Engineer: Which surface of the target does this binder cover? The target is the chemotaxis protein CheW from Cyanophyceae, or possibly one domain of it.

Target sequence: MHDDLELEKLIVFAIANYHLALPIDQVLRVINYPTDTSKPLEKVGLIQLGRHTIKVINLSQRLELDQSTHSAQCPFLMLIRGLNQELCGIPIPIPPDVIEISTEALQPLEWSPAASPLLATVSHAAVVNRENATLSILLLDLRRVLVAPGQKLLGTSLAQL

Starting minibinder: MEGMTEEELAREFRRALRENYALRKSGEGSPEERERRKARIYRRMDELLRILPRMSFERRLRQ

Modelled complex:
């Protein structure tokens, strides 16, 4: 019996009191949010990173999360590979962490019309115990995140501008 | 749900996950009854997630 073949490596990051996760192979790297670039591009949800124009995915807005209790400051940008190999960035308030979790601990969630915008993008959820703390982790399905109602991005259709 | 501790909130979320698992495996009940139960579980999870406490696992969850 192979009891060690059921581990998953996840990148876990915090947004608006939620601990969200992506499979580690979907995250390219985490950088400081570029502060000295292209303010006109930021108005349409883009930033310039070297020769790359990066689509910015504001998860709080896209998932309709409540931000009233937390700062909106996101000094870090988590670079991810989006649909069709598109390079995207998720602004985050603190550096993410890597965890290993058993696939047994990851409980699948079926899509449901009763799901909130957040739960509609979650493929699995887990509750883990760490040092007397009990944590809830939500594994995002990036495909669902990227085609959510906000895919016209920050209120502007990028394809038509 | 006011007054619940972080641990109590997480325990209730784990319970909701177990109920969802049991519903998926059971097959009991009419399609309408099963959908009503699933909707109730998802509503419960949404309520818990809105008040989930901040996680304090930065250094403790490092690989």
């Amino acid at each position: 019996m192979h009891d060690d073949l059921e581990l998953e490596k996840l990148i876990v990051f915090a947004i608006a009191n939620y601990h969200l996760a992506l499979p580690i192979d979907q995250v390219l790297r985490v950088i400081n949010y570029p502060t000295d670039t292209s303010k006109p591009l930021e108005k349409v949800g883009l930033i310039q990173l070297g020769r790359h124009t990066i689509k910015v995915i504001n998860l709080s807005q896209r998932l309709e999360l409540d931000q009233s209790t937390h700062s909106a400051q996101c000094p870090f940008l988590m670079l991810i590979r989006g649909l069709n190999q598109e390079l995207c960035g998720i602004p985050i308030p603190i550096p993410p962490d890597v965890i290993e979790i058993s696939t047994e601990a990851l409980q699948p969630l079926e899509w449901s019309p009763a799901a909130s915008p957040l739960l509609a993008t979650v493929s699995h959820a887990a509750v883990v115990n760490r040092e007397n703390a009990t944590l809830s982790i939500l594994l995002l399905d990036l495909r669902r995140v990227l085609v959510a109602p906000g895919q016209k991005l920050l209120g502007t259709s990028l394809a038509q501008l | 749900m006011e007054g619940m501790t972080e641990e109590e909130l997480a325990r209730e979320f784990r319970r909701a996950l177990r109920e969802n698992y049991a519903l998926r495996k059971s097959g009991e009940g009419s399609p309408e009854e099963r959908e009503r139960r699933k909707a109730r579980i998802y509503r419960r999870m949404d309520e818990l997630l809105r008040i989930l406490p901040r996680m304090s696992f930065e250094r403790r969850l490092r690989q």

Analyst: It covers a largely nonpolar patch of strands, including the target's Tyr18, Ala125, Val127 and Leu138, and a neighbouring loop from Gln107 to Ser116. Both of the binder's helices reach this surface. Every structure and outcome here is a computed prediction, plausible but never checked by measurement.

Engineer: The binder's Phe13, in the first helix, rests against the target's Ala125, Val127 and Ser136. Is the target predicted to be bound less tightly after changing phenylalanine 13 to leucine?

Analyst: No, more tightly in the model, and this variant becomes the current lead. Leucine keeps only the contact with Val127. Elsewhere, the binder's Arg59 gains a hydrogen bond to the backbone of the target's Asn132, while its Leu52 leaves Ser136. A smaller hydrophobic side chain may let the helix settle more comfortably on the strands.

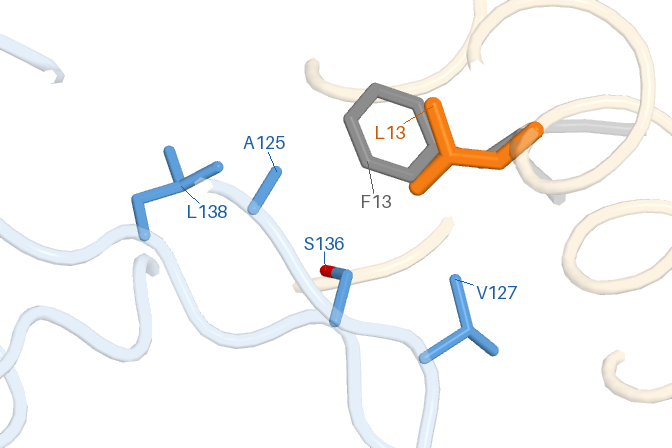
Phenylalanine 13 to leucine near Ala125, Val127 and Ser136, with the old side chain gray, the new one orange and target residues blue. Here and below, any dashes link polar atoms that lie close in one sampled model; the description keeps to bonds found in a majority of the models.

Engineer: In the current lead, Arg60 in the second helix only grazes the target's His19. Does arginine 60 to lysine make this a weaker binder in the model?

Analyst: Not weaker, just equivalent in the prediction, so the lead stands. Lysine brushes the target's Glu131 instead. Both side chains are positive and neither is closely engaged, which probably explains the tie.

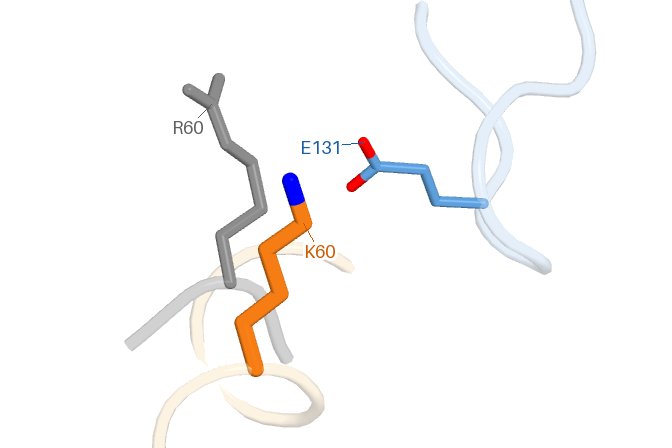
Arginine 60 to lysine near the target's Glu131, with the old binder laid onto the new pose.

Engineer: The binder's Arg50, on the same helix, has a glancing contact with the target's Tyr18. What is the expected effect of arginine 50 to serine on binding?

Analyst: It is expected to have essentially no effect, and is not kept. Serine is just as marginal against Tyr18, so the long, charged side chain seems to contribute little.

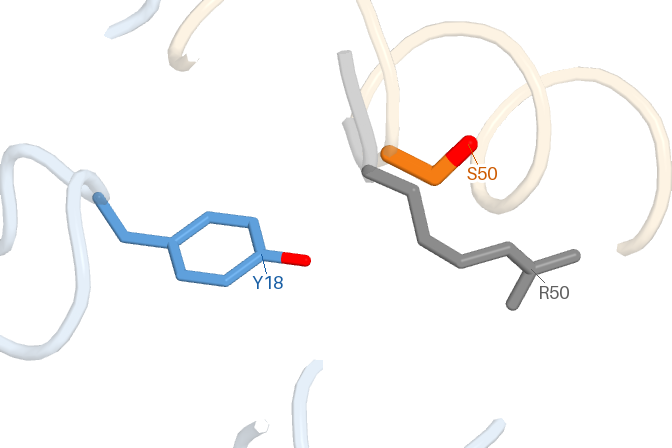
Arginine 50 to serine beside the target's Tyr18.

Engineer: The binder's Ala10 sits against the target's Thr134, and its Glu35 hydrogen-bonds to Ser112 and lies against Pro113. What is the expected affinity change for alanine 10 to leucine together with glutamate 35 to proline?

Analyst: A predicted decrease, so both are dropped. Leu10 reaches Val127 as well as Thr134, but Pro35 makes no lasting target contact, and the binder's Arg59 loses its bond to Asn132. Proline cannot reproduce glutamate's hydrogen bond and may disturb the second helix, while leucine may crowd the first. Either mutation could be responsible.

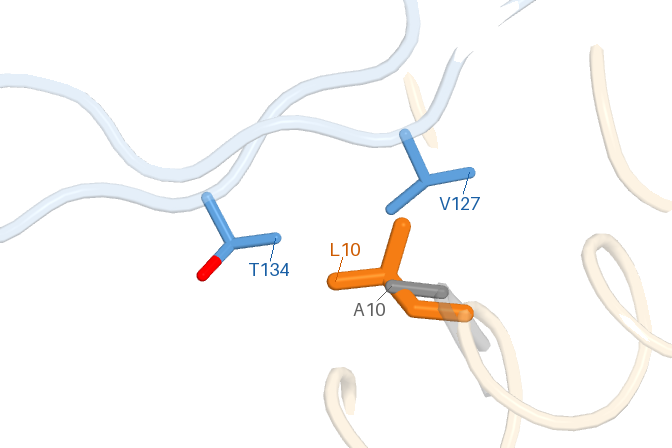
Alanine 10 to leucine with the target's Val127 and Thr134.

Engineer: Leu49, in the binder's second helix, nestles against the target's Leu119 and Leu138. Comment on whether leucine 49 to isoleucine favours or disfavours predicted binding.

Analyst: It disfavours binding in the model, and leucine stays. Isoleucine keeps both partners and adds the target's Tyr18, which the binder's Arg50 now leans on too, so lost contacts are not the explanation. Isoleucine branches next to the backbone, which may suit the helix or this hydrophobic patch less well.

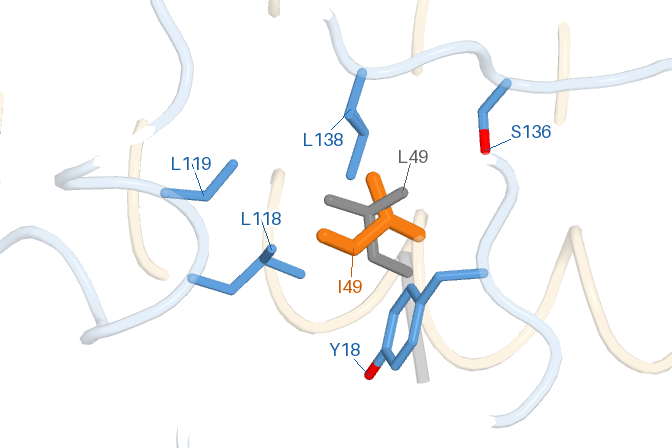
Leucine 49 to isoleucine among the target's Tyr18, Leu119 and Leu138.

Engineer: Further along that helix, Phe57 lies against the target's Asn17 and His70. Is the target predicted to be bound less tightly after phenylalanine 57 to leucine?

Analyst: No, about equally tightly in the model, and the lead is unchanged. Leucine only skims Asn17. The ring's contacts with these polar residues appear to be worth little.

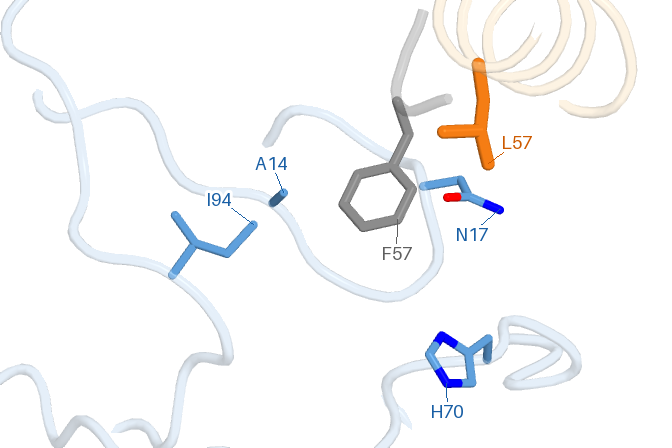
Phenylalanine 57 to leucine near the target's Asn17 and His70.

Engineer: The binder's Tyr42, also in the second helix, hydrogen-bonds to the backbone of the target's Glu110 and contacts Ser112, Ala115 and Leu119. Does tyrosine 42 to histidine make a weaker predicted binder?

Analyst: Yes, the prediction is a weaker binder, so tyrosine remains. Histidine keeps the hydrogen bond and the contacts with Ser112 and Ala115, but no longer reaches Leu119. The smaller, more polar ring probably fills the space along the loop less well, and the hydrogen bond alone does not seem to be enough.

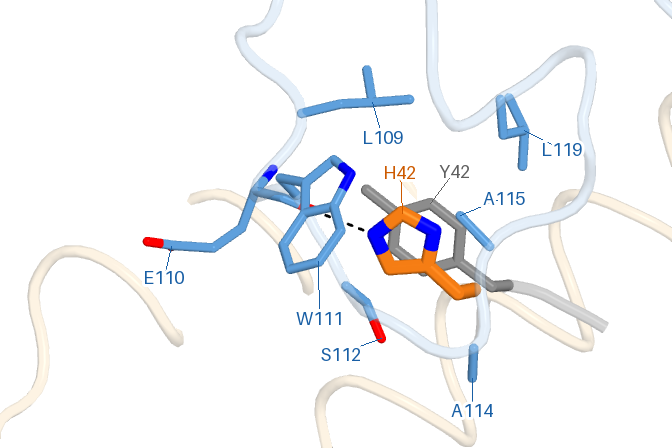
Tyrosine 42 to histidine with the target's Glu110, Ser112, Ala115 and Leu119.

Engineer: The binder's Phe57 has its Asn17 and His70 contacts, while its Leu61 has no persistent partner on the target. What is the expected effect of phenylalanine 57 to valine plus leucine 61 to tryptophan?

Analyst: The pair is expected to diminish binding and is discarded. Val57 just reaches the target's His19, while Trp61 spreads over Ile99, Val128, Arg130, Leu135 and Ile137. The binder's Glu6 picks up Ala133, but its Met45 loses Leu109 and its Leu49 loses Leu119. The new packing at the helix end may come at the expense of the central hydrophobic contacts, though neither mutation can be singled out.

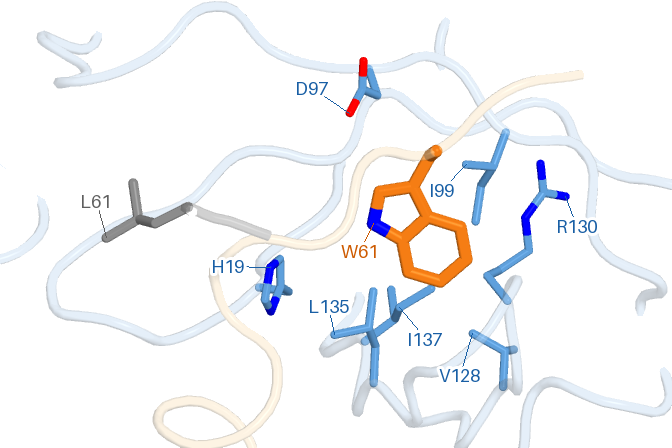
Leucine 61 to tryptophan near the target's Ile99, Val128, Arg130, Leu135 and Ile137, with the old binder laid onto the new pose.

Engineer: In the first helix, the binder's Arg24 lies on the target's Pro108 and Glu110. What is the expected affinity change for arginine 24 to leucine?

Analyst: A predicted increase, and this variant becomes the current lead, with leucine at both 13 and 24. Leu24 touches only Glu110. The salt bridge that arginine makes with Glu110 in the starting design is already absent after the change at 13, so there may be little to lose. Leucine favours helices and can lie along glutamate's carbon chain, which could account for the gain.

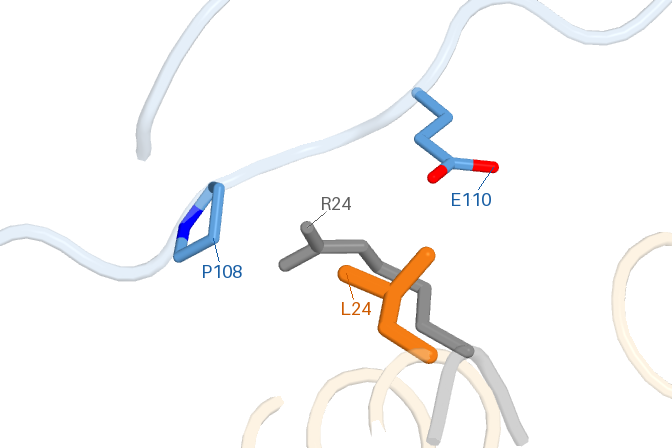
Arginine 24 to leucine with the target's Pro108 and Glu110.

Engineer: The binder's Arg14, on the same helix, rests on the target's Val127. Does arginine 14 to glutamine favour or disfavour predicted binding?

Analyst: It disfavours binding in the model of this lead, so arginine is kept. Glutamine still rests on Val127, and the contacts do not explain the loss.

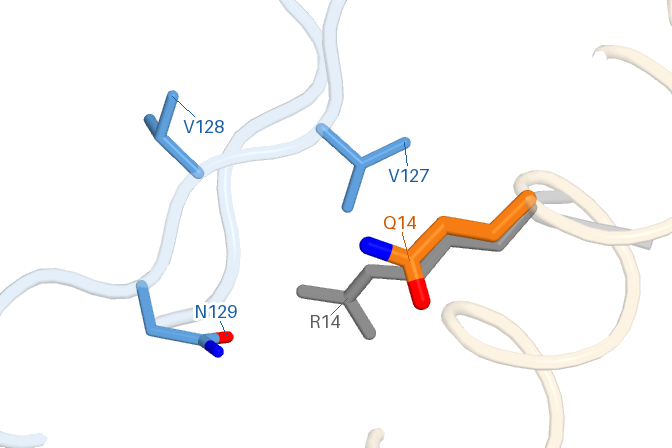
Arginine 14 to glutamine near the target's Val127, Val128 and Asn129.

Engineer: Gly27, in the loop between the binder's helices, makes no sustained target contact. Is the target predicted to be bound less tightly after glycine 27 to threonine?

Analyst: Yes, less tightly in the model, and glycine stays. Threonine makes no sustained contact either, so the cause may be internal. Glycine allows backbone angles that threonine resists, and the turn may need them to position the helices.

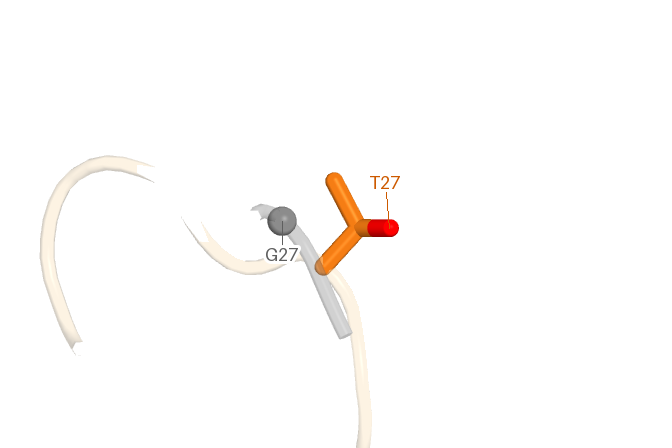
Glycine 27 to threonine, with no target residue close enough to be drawn.

Engineer: In the current lead, the binder's Arg60 faintly touches the target's His19 and Leu135. In this setting, does arginine 60 to lysine make a weaker predicted binder?

Analyst: Not weaker, again about equivalent in the model, and it is not adopted. Lysine has no stable contact, and the binder's Ala10 comes away from Thr134. Position 60 looks peripheral.

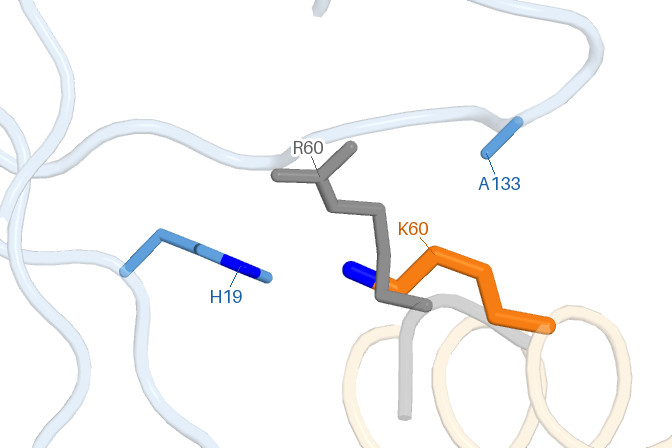
Arginine 60 to lysine near the target's His19 and Ala133, with the old binder laid onto the new pose.

Engineer: In the binder's second helix, Glu47 has no regular target contact and Pro53 sits against the target's Tyr18. What is the expected effect of glutamate 47 to alanine together with proline 53 to alanine?

Analyst: They are expected to enhance binding greatly, and both join the current lead. Ala47 stays clear of the target, while Ala53 meets Asn17 as well as Tyr18. The binder's Phe57 gains Thr69, its Glu6 leaves Thr134, and its Tyr42 and Asp46 both leave Leu119, so that particular contact is evidently dispensable here. Proline interrupts a helix's backbone hydrogen bonds and alanine supports them, so a more regular helix is a plausible reason. The credit cannot be divided between the mutations.

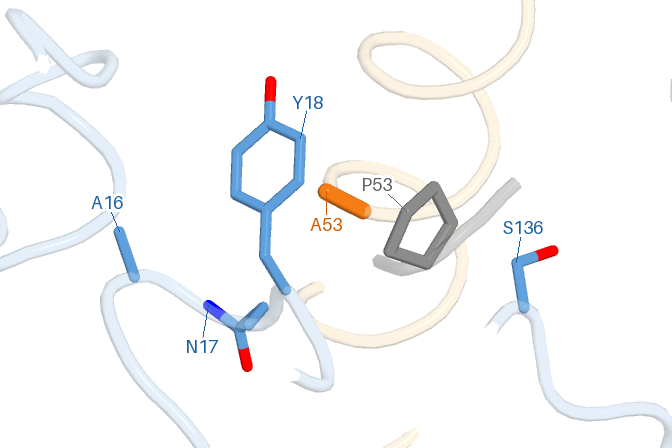
Proline 53 to alanine near the target's Ala16, Asn17 and Tyr18.

Engineer: The binder's Arg14 now hydrogen-bonds to the backbone of the target's Val127 as well as resting on it. What is the expected affinity change for arginine 14 to glutamine in this lead?

Analyst: None to speak of in the prediction, so the lead holds. Glutamine keeps the packing and loses the hydrogen bond. The same mutation fares worse in the earlier lead, so its cost seems to depend on the rest of the binder, in a way the contacts leave unexplained.

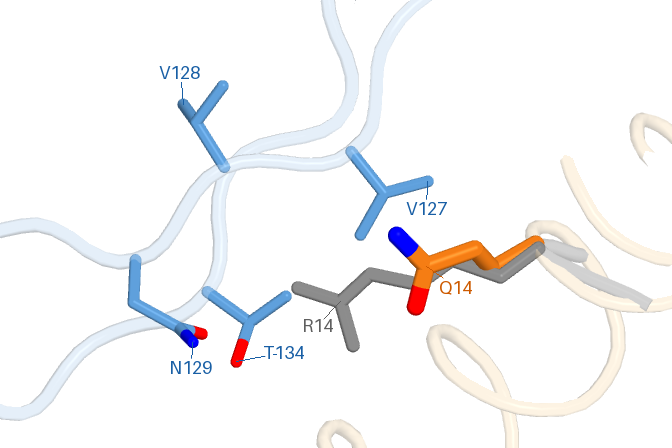
Arginine 14 to glutamine near the target's Val127, Asn129 and Thr134.

Engineer: Starting from the same Arg14, with its packing and backbone bond to Val127, does arginine 14 to lysine favour or disfavour predicted binding?

Analyst: It does neither in the model, and arginine remains. Lysine also lies on Val127 without the hydrogen bond. In this lead, a side chain long enough to cover the valine appears sufficient.

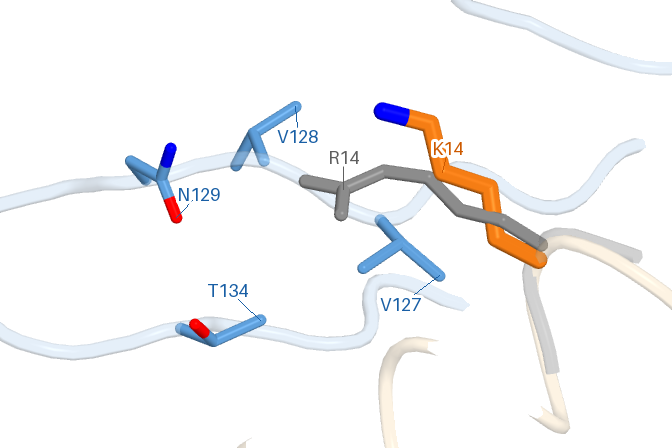
Arginine 14 to lysine near the target's Val127, Asn129 and Thr134.

Engineer: The binder's Lys38, in the second helix, forms a salt bridge with the target's Glu110 and lies against Ser112. Is the target predicted to be bound less tightly after lysine 38 to isoleucine?

Analyst: Yes, less tightly in the model, so lysine is retained. Isoleucine has no charge to offer Glu110 and hardly reaches Ser112. The binder's Glu35 also loses its hydrogen bond to Ser112, although Tyr42 regains Leu119. This polar stretch of the loop probably prefers a long, positive partner.

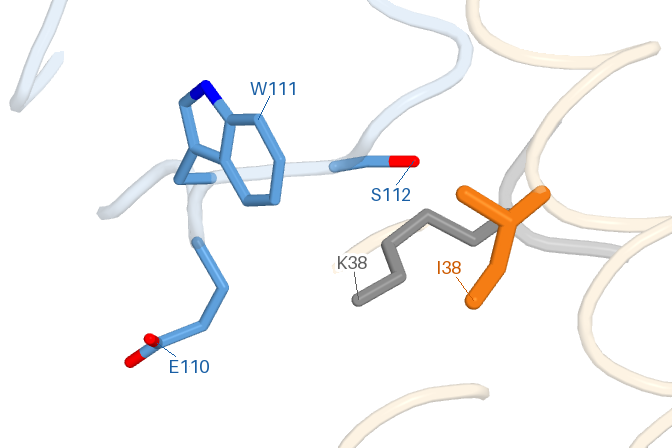
Lysine 38 to isoleucine with the target's Glu110, Trp111 and Ser112.

Engineer: Tyr21 in the binder's first helix lies on the target's Pro108, and Arg54 in the second just grazes Ser68. Does tyrosine 21 to arginine with arginine 54 to histidine make a weaker predicted binder?

Analyst: Not weaker, just equivalent in the model, and neither is kept. Arg21 hydrogen-bonds to the target's Gln107, while His54 has no lasting contact. The new bond may offset the lost ring packing, but the separate effects are unknown.

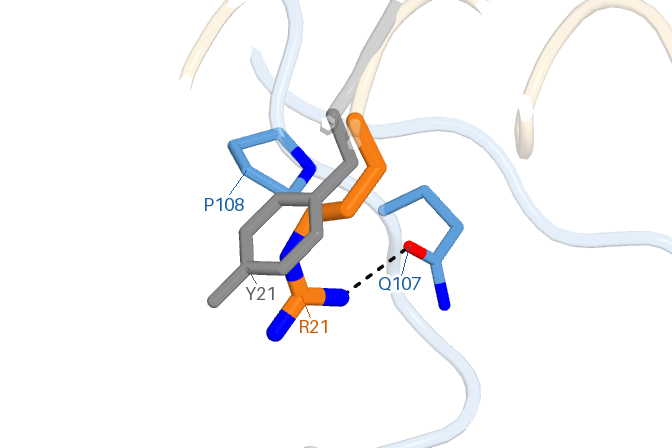
Tyrosine 21 to arginine with the target's Gln107 and Pro108.

Engineer: Which design comes out best overall?

Analyst: The current lead, which combines phenylalanine 13 to leucine, arginine 24 to leucine, glutamate 47 to alanine and proline 53 to alanine. It is predicted to bind far better than the start, with a confidently modelled interface.

Final sequence: MEGMTEEELARELRRALRENYALLKSGEGSPEERERRKARIYRRMDALLRILARMSFERRLRQ

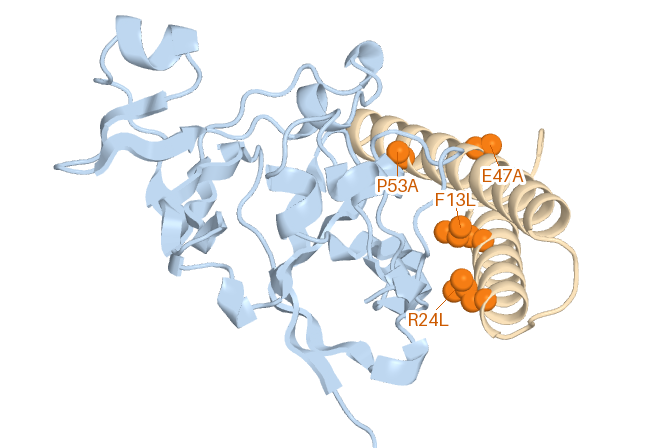
The final complex, with the target pale blue, the binder pale orange and the side chains that differ from the start as orange spheres.

Engineer: What does this target want from a binder?

Analyst: On the strands, the predictions favour medium-sized hydrophobic side chains: the binder's Leu13 on the target's Val127, and Leu49 on Leu138. Arg14 also covers Val127, though lysine or glutamine can stand in for it in the best design. Along the target's loop, they favour leucine at 24, lysine at 38 to pair with Glu110, and tyrosine at 42 for both its ring and its bond to the backbone. The binder's Leu17, Glu35, Met45 and Asp46 also contribute contacts, but none is tested alone.

The predictions further favour alanines at 47 and 53, taken together, and glycine at 27 in the turn. Positions 50, 57 and 60 tolerate the single substitutions tried. The changes to avoid are isoleucine at 38 or 49, histidine at 42, threonine at 27, and the pairings of Leu10 with Pro35 and Val57 with Trp61. In these models, well-fitting side chains on undisturbed helices seem to matter more than touching extra target residues.